# Editing a minibinder against an Hsp20 family protein

The target is an Hsp20/alpha crystallin family protein from Natrinema.

Target sequence: MTPVPQYATWEEHRRALSQTAEEARSQHAVPRPAIEIINEPESITVSAQLPGFESDNIQIKSTDTMLTISATRDEYEGEGETLHSEWHSDVQRTIPLPVPTNPDKAEVTYESGILKITLPKEEGQQVTIPI

Starting binder sequence: SIVQIAKITIEVKSLLEVAKAIRKVLKDNDEKNASLQIFNEDGVLINVQIIEREDGEEYIEEFELDPIEVGETITMTFYAEVDDDDQ

This is the structural model for those sequences.
């Protein structure tokens, strides 16, 4: 049986795509934290799972329509020797927002490994254009 | 057999517009089963969707490898199963 896609059965095609997706995921350079986005009448709330980071090492960048969360983990500073670690040293995720927001008025908490960002939605501006 | 039914390059203005573009291709090409791959400007695969259809029901399996971001340019390549005579 030829692996050429145009001659494949649906099952062969589906299997090849699933394998391609799995291989591409394993080559992802920076892990993406799991998130939850809640659209409320006057705000957008984004929650991200970021266990094991210091708040000083979490960076939040936002425009009115995009939110980027990144975090790095400090190296161990004690007297012991690290023998094994499976914690991620870097994570990053960029999130498009469904509506424009006001990042200057954002409320941010980080507790129990959960980063929660509440972004008020932007109220429109109205300008009078002179003739 | 499997044939390419569309290849679309767009600049993303919203995720809703991406979803609408996908539905338009799938509606215009009402094939049995379909799939699509989404690539960013650098040719990196960022999304795979497998759409299986039977008796008017549709099941979608999505592999989100990287989020689609507003402002980026993406290329979506669509394939569909076509009626075959033999296996």
């Amino acid at each position: 049986m030829t692996p050429v896609p145009q001659y494949a059965t649906w099952e062969e095609h589906r299997r090849a795509l699933s394998q391609t997706a799995e291989e591409a995921r394993s080559q992802h350079a920076v892990p993406r934290p799991a998130i939850e986005i809640i659209n409320e009448p006057e705000s957008i709330t984004v929650s991200a799972q970021l266990p094991g980071f210091e708040s000083d090492n979490i960076q939040i960048k936002s425009t009115d329509t995009m939110l980027t969360i990144s975090a790095t983990r400090d190296e161990y500073e004690g007297e012991g020797e690290t023998l094994h670690s499976e914690w991620h040293s870097d994570v990053q995720r960029t999130i498009p927002l469904p509506v424009p927001t006001n990042p200057d008025k954002a409320e941010v908490t980080y507790e129990s490994g959960i980063l929660k960002i509440t972004l008020p939605k932007e109220e429109g501006q109205q300008v009078t254009i002179p003739i | 057999s499997i044939v390419q039914i569309a290849k679309i390059t767009i600049e993303v203005k919203s995720l809703l517009e991406v979803a609408k573009a996908i539905r338009k291709v799938l509606k215009d090409n009402d094939e049995k089963n379909a799939s699509l791959q989404i690539f960013n400007e650098d040719g990196v695969l960022i999304n795979v969707q497998i759409i299986e259809r039977e008796d008017g029901e549709e099941y979608i399996e999505e592999f989100e490898l990287d989020p689609i971001e507003v402002g980026e340019t993406i290329t979506m390549t669509f394939y569909a199963e076509v009626d075959d005579d033999d296996q």

All structures and binding effects here are computed, not measured.

## L16D

Binder Leu16, in the helix, has no steady target contact. What does aspartate do here?

Prediction: Computed binding stays about level, and the starting design remains the baseline. The mutant cannot be placed confidently on the target, so its contacts are unknown.

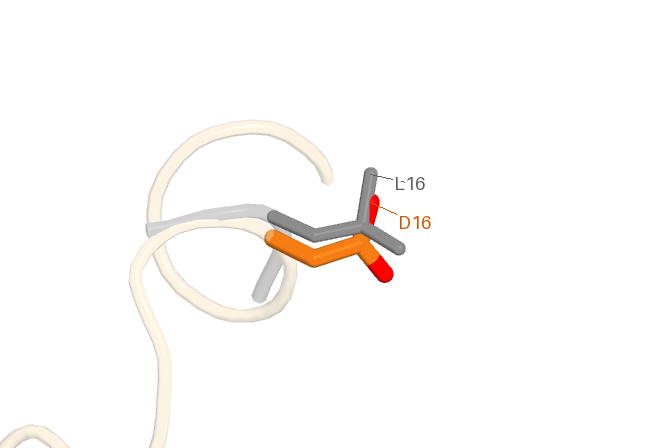
L16D, with the old side chain gray and the new one orange; target residues, blue in other close-ups, are too distant to draw. Throughout, dashed lines are the polar contacts of just the one model drawn; the discussion ignores those that don't recur across predictions.

## E52N, D66N and I68V

Binder Glu52, on strand 3, hydrogen-bonds to and rests against target Trp10, and pairs with target Arg14 near the like-charged Glu11. Binder loop residues Asp66 and Ile68 only graze the target. What follows from editing all three?

Prediction: Computed binding hardly moves, and the edits are dropped. Asn52 keeps the hydrogen bond, binder Glu61 takes over the salt bridge to target Arg14, and binder Glu64 loses a backbone hydrogen bond with target Arg32. Gains and losses may cancel.

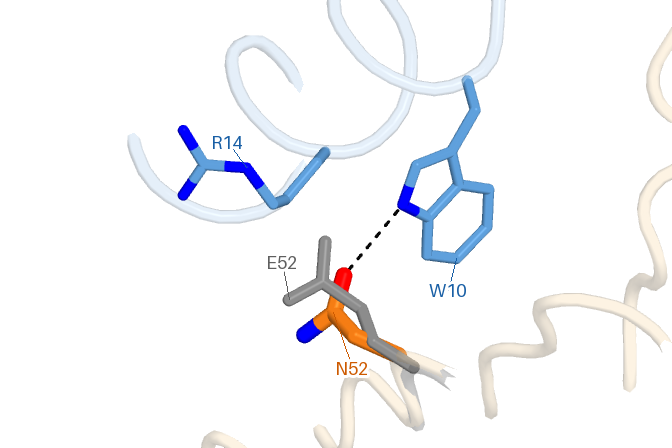
E52N beside target Trp10 and Arg14.

## F63M

Binder Phe63, on strand 4, lies against Ser18 and Ala21 of the target's helix. How does flexible methionine compare?

Prediction: Computed binding is about the same, so the baseline stands. The ring may be dispensable, though the mutant's placement is uncertain.

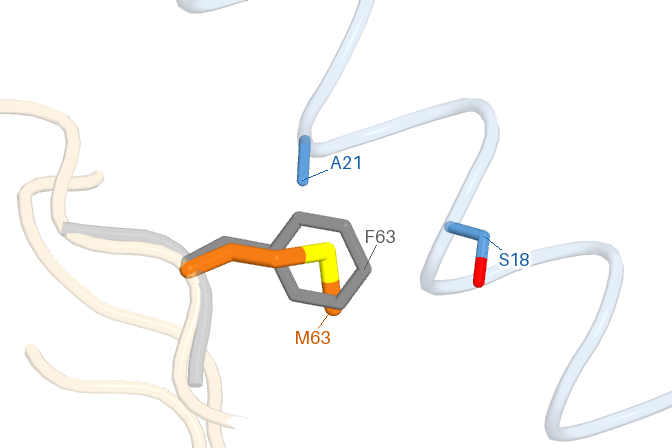
F63M beside target Ser18 and Ala21.

## N33V

Binder Asn33, in a loop, touches target Trp10. What happens with nonpolar valine?

Prediction: Computed binding goes down, and Asn33 stays. No reliable complex emerges; the loop may need a backbone shape that branched valine adopts less readily.

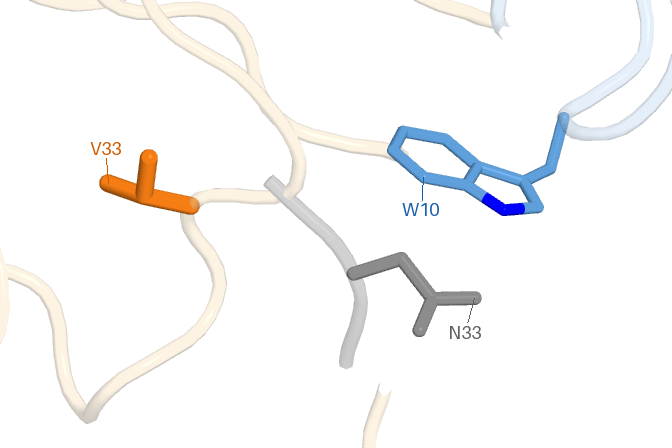
N33V beside target Trp10.

## S1R, S35Y and E58V

Binder Ser1 brushes target Gln6 and Ala8, binder Ser35 on strand 2 hydrogen-bonds to target His13, and binder Glu58 has no steady partner. How do these edits fare together?

Prediction: Computed binding goes down, and none is kept. The complex is uncertain. Tyrosine may crowd target His13, but the three effects cannot be separated.

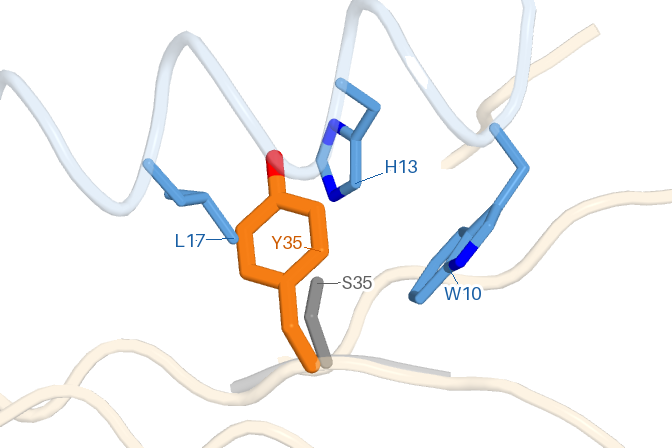
S35Y with target Trp10, His13 and Leu17.

## E57R

Binder Glu57, on strand 4, makes no lasting target contact. What does reversing its charge do?

Prediction: Computed binding goes up sharply, and this mutant becomes the baseline. Arg57 lies against target Glu40 in a salt bridge. Binder Tyr59 now meets target Ile38, and binder Glu62 pairs with target Arg93. Binder Ile50 leaves target Leu17, and binder Glu64 loses its backbone hydrogen bond with target Arg32. Replacing possible repulsion with attraction probably helps seat strand 4 along the target's strand.

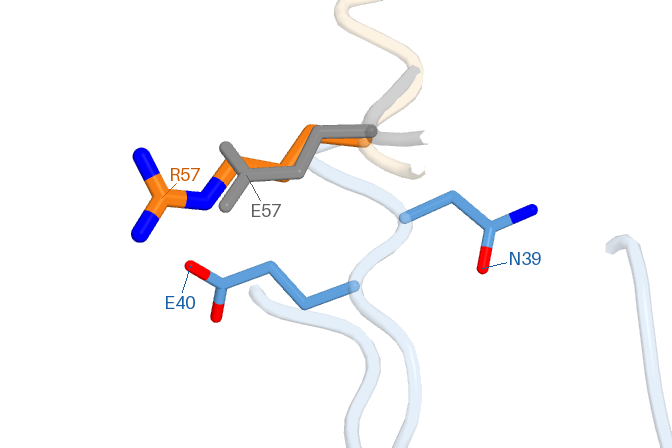
E57R with target Asn39 and Glu40.

## S35L, I60V and D66T

Binder Ser35 hydrogen-bonds to target His13. Binder Ile60, on strand 4, contacts target Ile37 and pairs with its backbone, while binder Asp66 skims target His28. What is the combined effect?

Prediction: Computed binding goes down steeply, leaving E57R as the baseline. With no dependable complex, a lost hydrogen bond at position 35 and thinner packing at 60 are only candidate causes.

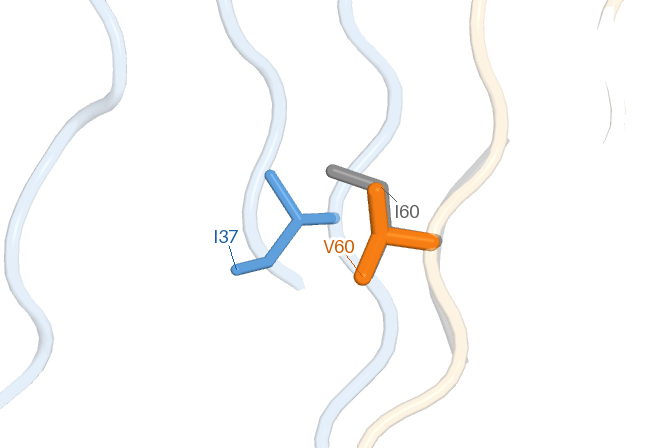
I60V beside target Ile37.

## I50K, R57L and F63L

Binder Ile50, on strand 3, sits against target Trp10, Arg14 and Ser18. Binder Arg57 pairs with target Glu40, and binder Phe63 meets target Ser18 and Ala21. How does this mutant compare?

Prediction: Computed binding goes far down, and the edits are discarded. Placement is uncertain. Leucine cannot form the salt bridge, and lysine may repel target Arg14, but neither effect is isolated.

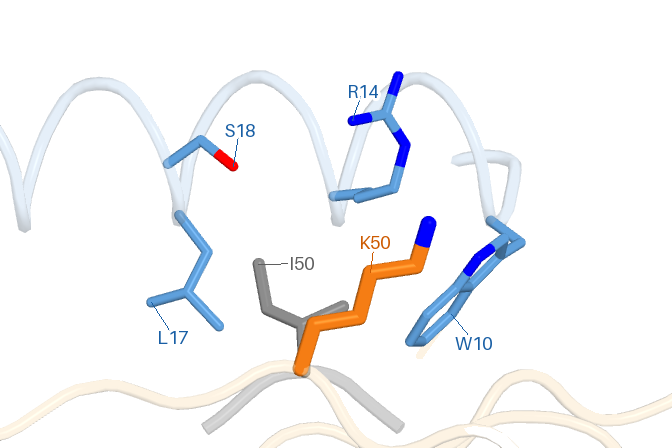
I50K with target Trp10, Arg14, Leu17 and Ser18.

## S35L

Binder Ser35 hydrogen-bonds to target His13. What does leucine do on its own?

Prediction: Computed binding goes down sharply, so serine stays. This edit could by itself account for the drop seen alongside I60V and D66T. The new contacts are unresolved, but the leucine and tyrosine results both fit a need for a small hydrogen-bonding side chain.

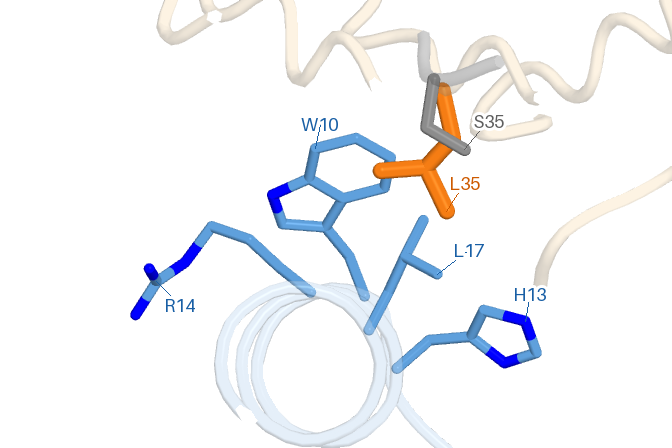
S35L with target Trp10, His13, Arg14 and Leu17.

## A34I, E64M and L65D

Binder Ala34 grazes target Trp10, and binder Glu64 forms salt bridges with target Arg32 and Arg93. Binder loop residue Leu65 rests on target Ala24 and Arg25, with a backbone hydrogen bond to target His28. What comes of replacing them?

Prediction: Computed binding goes down by a wide margin, and the baseline holds. No trustworthy complex results. Removing two salt bridges or charging a nonpolar contact could be costly, as could extra bulk at position 34.

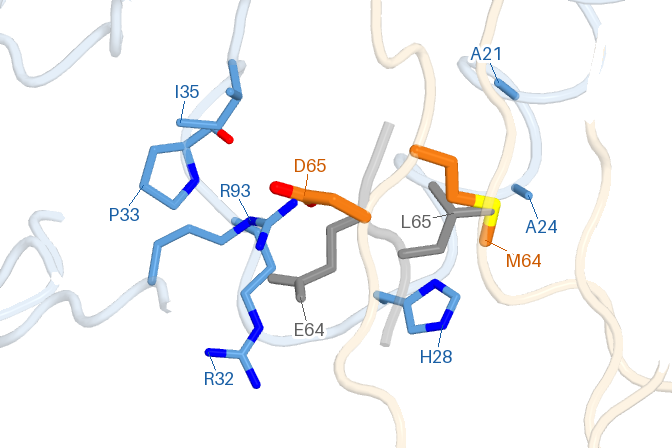
E64M and L65D with target residues including Ala24, His28, Arg32 and Arg93.

## R23M

Binder Arg23, in the helix, leans on target Pro98. What if it becomes uncharged methionine?

Prediction: Computed binding is essentially unchanged, and Arg23 stays. Met23 keeps the proline contact, suggesting that it depends on the carbon chain more than the charge. Binder Leu15 loses touch with target Thr94.

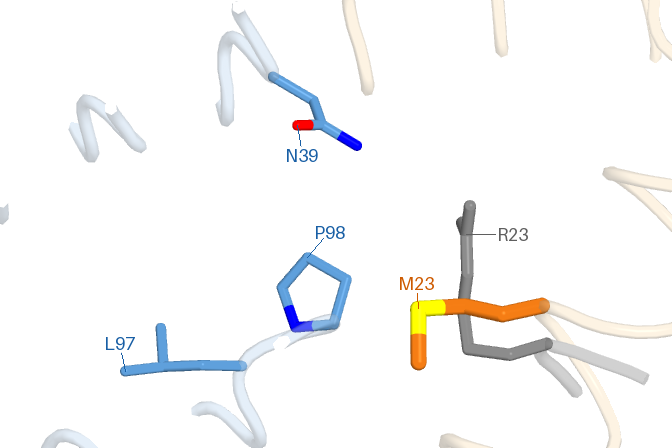
R23M with target Asn39, Leu97 and Pro98.

## E58K

In the baseline, binder Glu58 on strand 4 lies against target Asn39, with one hydrogen bond between their backbones and another involving a side chain. What does this charge reversal do?

Prediction: Computed binding goes down heavily, and Glu58 is retained. The mutant's position is unclear. Lysine's side chain cannot accept a hydrogen bond as glutamate's can, which may loosen the strand pairing.

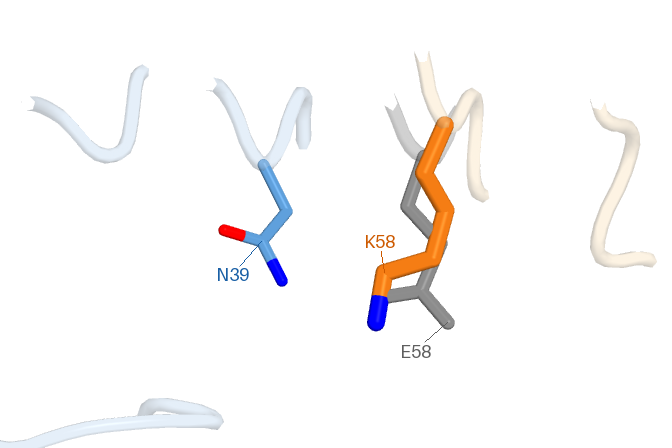
E58K beside target Asn39.

## A34P

Binder Ala34, on strand 2, makes only glancing contact with target Trp10. How does proline fare?

Prediction: Computed binding goes a long way down, so alanine remains. No complex is modelled confidently. Proline lacks a backbone NH and may distort the strand next to binder Asn33 and Ser35.

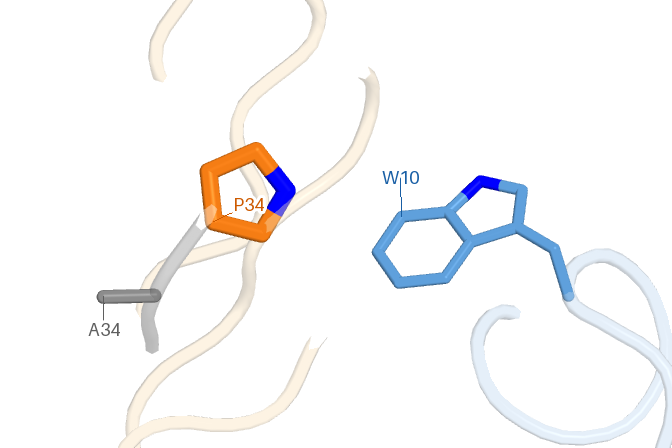
A34P beside target Trp10.

## P67G

Binder Pro67, in a loop, rests against target Arg32. What happens when glycine replaces the ring?

Prediction: Computed binding holds roughly steady, and the edit is not kept. Gly67 scarcely reaches the arginine, so this packing probably contributes little.

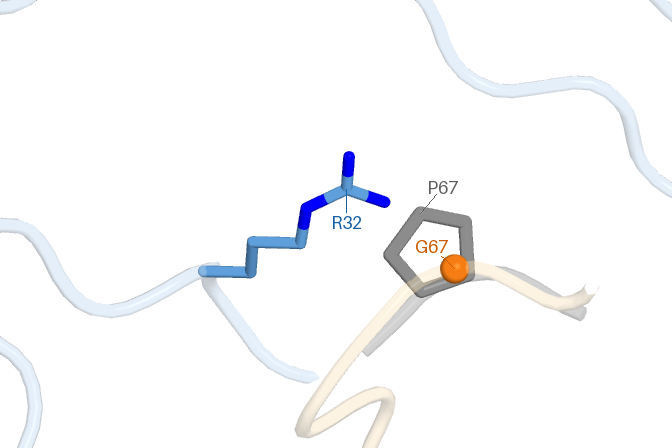
P67G beside target Arg32.

## L65I

Binder Leu65 contacts target Ala24 and Arg25 and has a backbone hydrogen bond to target His28. What does its isomer do?

Prediction: Computed binding goes up, and L65I joins E57R in the baseline. Ile65 has the same partners, so the contacts do not explain the gain.

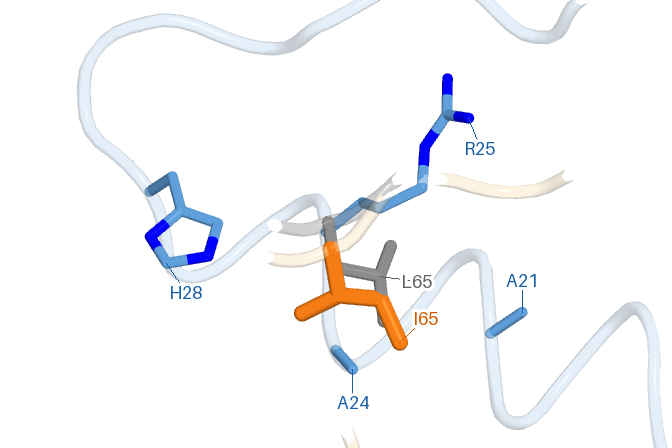
L65I with target Ala21, Ala24, Arg25 and His28.

## E62D, F63M and I65L

Binder Glu62, on strand 4, pairs backbones with target Ile35 and forms a salt bridge with target Arg93. Binder Phe63 now touches target Ser18, Ala21, Glu22 and Arg25, and binder Ile65 meets target Ala24 and Arg25. What follows from shortening the acid, replacing the ring and restoring leucine?

Prediction: Computed binding goes up, and all three edits enter the baseline. Asp62 keeps both interactions and also nestles against target Ile35. Met63 touches only target Ala21, which Leu65 adds to its partners. Binder Ile50 leaves target Ser18, and binder Asp66 loses a hydrogen bond to target His28. The three residues may fit better as a set, but none can be credited alone.

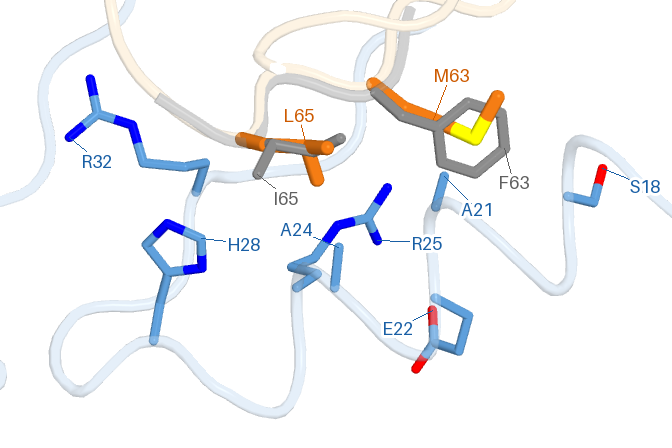
I65L and F63M with target residues including Ala21, Ala24, Arg25 and His28.

## S1G

Binder Ser1, at the start of strand 1, lightly touches target Gln6 and Ala8. What does removing its side chain do?

Prediction: Computed binding goes down sharply, and Ser1 stays. Gly1 makes the same faint contacts, which leave the drop unexplained.

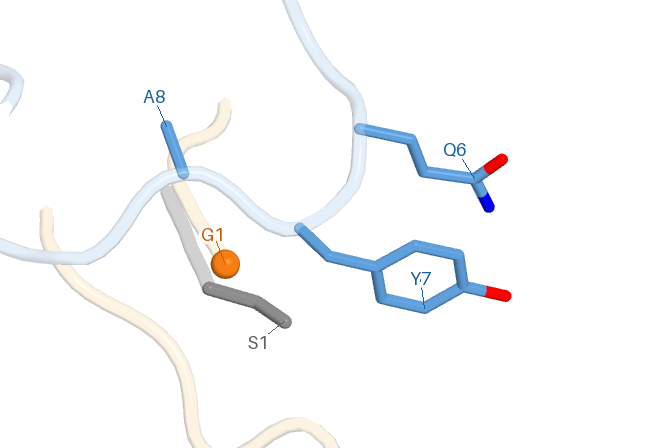
S1G with target Gln6, Tyr7 and Ala8.

## What this target wants from a binder

The best design carries E57R, E62D and F63M, and its computed binding is far above that of the starting design.

Final binder sequence: SIVQIAKITIEVKSLLEVAKAIRKVLKDNDEKNASLQIFNEDGVLINVQIIEREDGREYIEDMELDPIEVGETITMTFYAEVDDDDQ

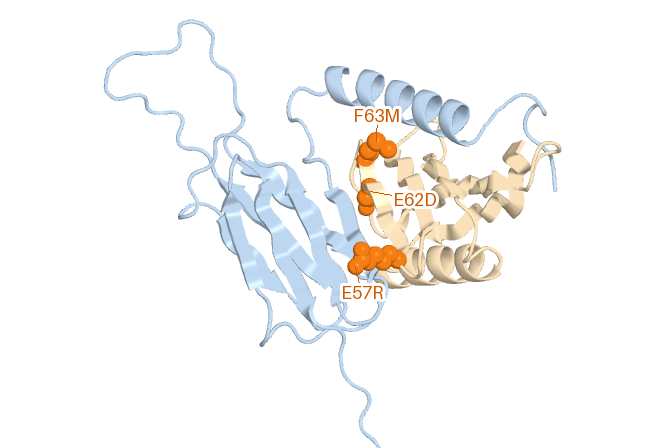
The final complex, with the target pale blue, the binder pale orange and side chains that differ from the start as orange spheres.

The predictions favor pairing binder strand 4 with the target's strand, through backbone hydrogen bonds from binder positions 58, 60 and 62 to target Asn39, Ile37 and Ile35. Complementary charges flank this pairing: binder Arg57, the source of the largest gain, faces target Glu40, while binder acids at 62 and 64 face target Arg93, with 64 also reaching target Arg32.

Along the target's helix, they favor small, polar Ser35 on the binder opposite target His13, binder Asn33 beside target Trp10, and nonpolar side chains at binder positions 50, 63 and 65, although the evidence for 50 comes from a combined mutant. Binder positions 23, 52 and 67 appear tolerant of the edits tried.

The predictions argue against leucine at binder position 35, proline at 34, valine at 33, lysine at 58 and glycine at 1. Less certainly, they also disfavor a charge at 50 or 65 and the loss of one at 64.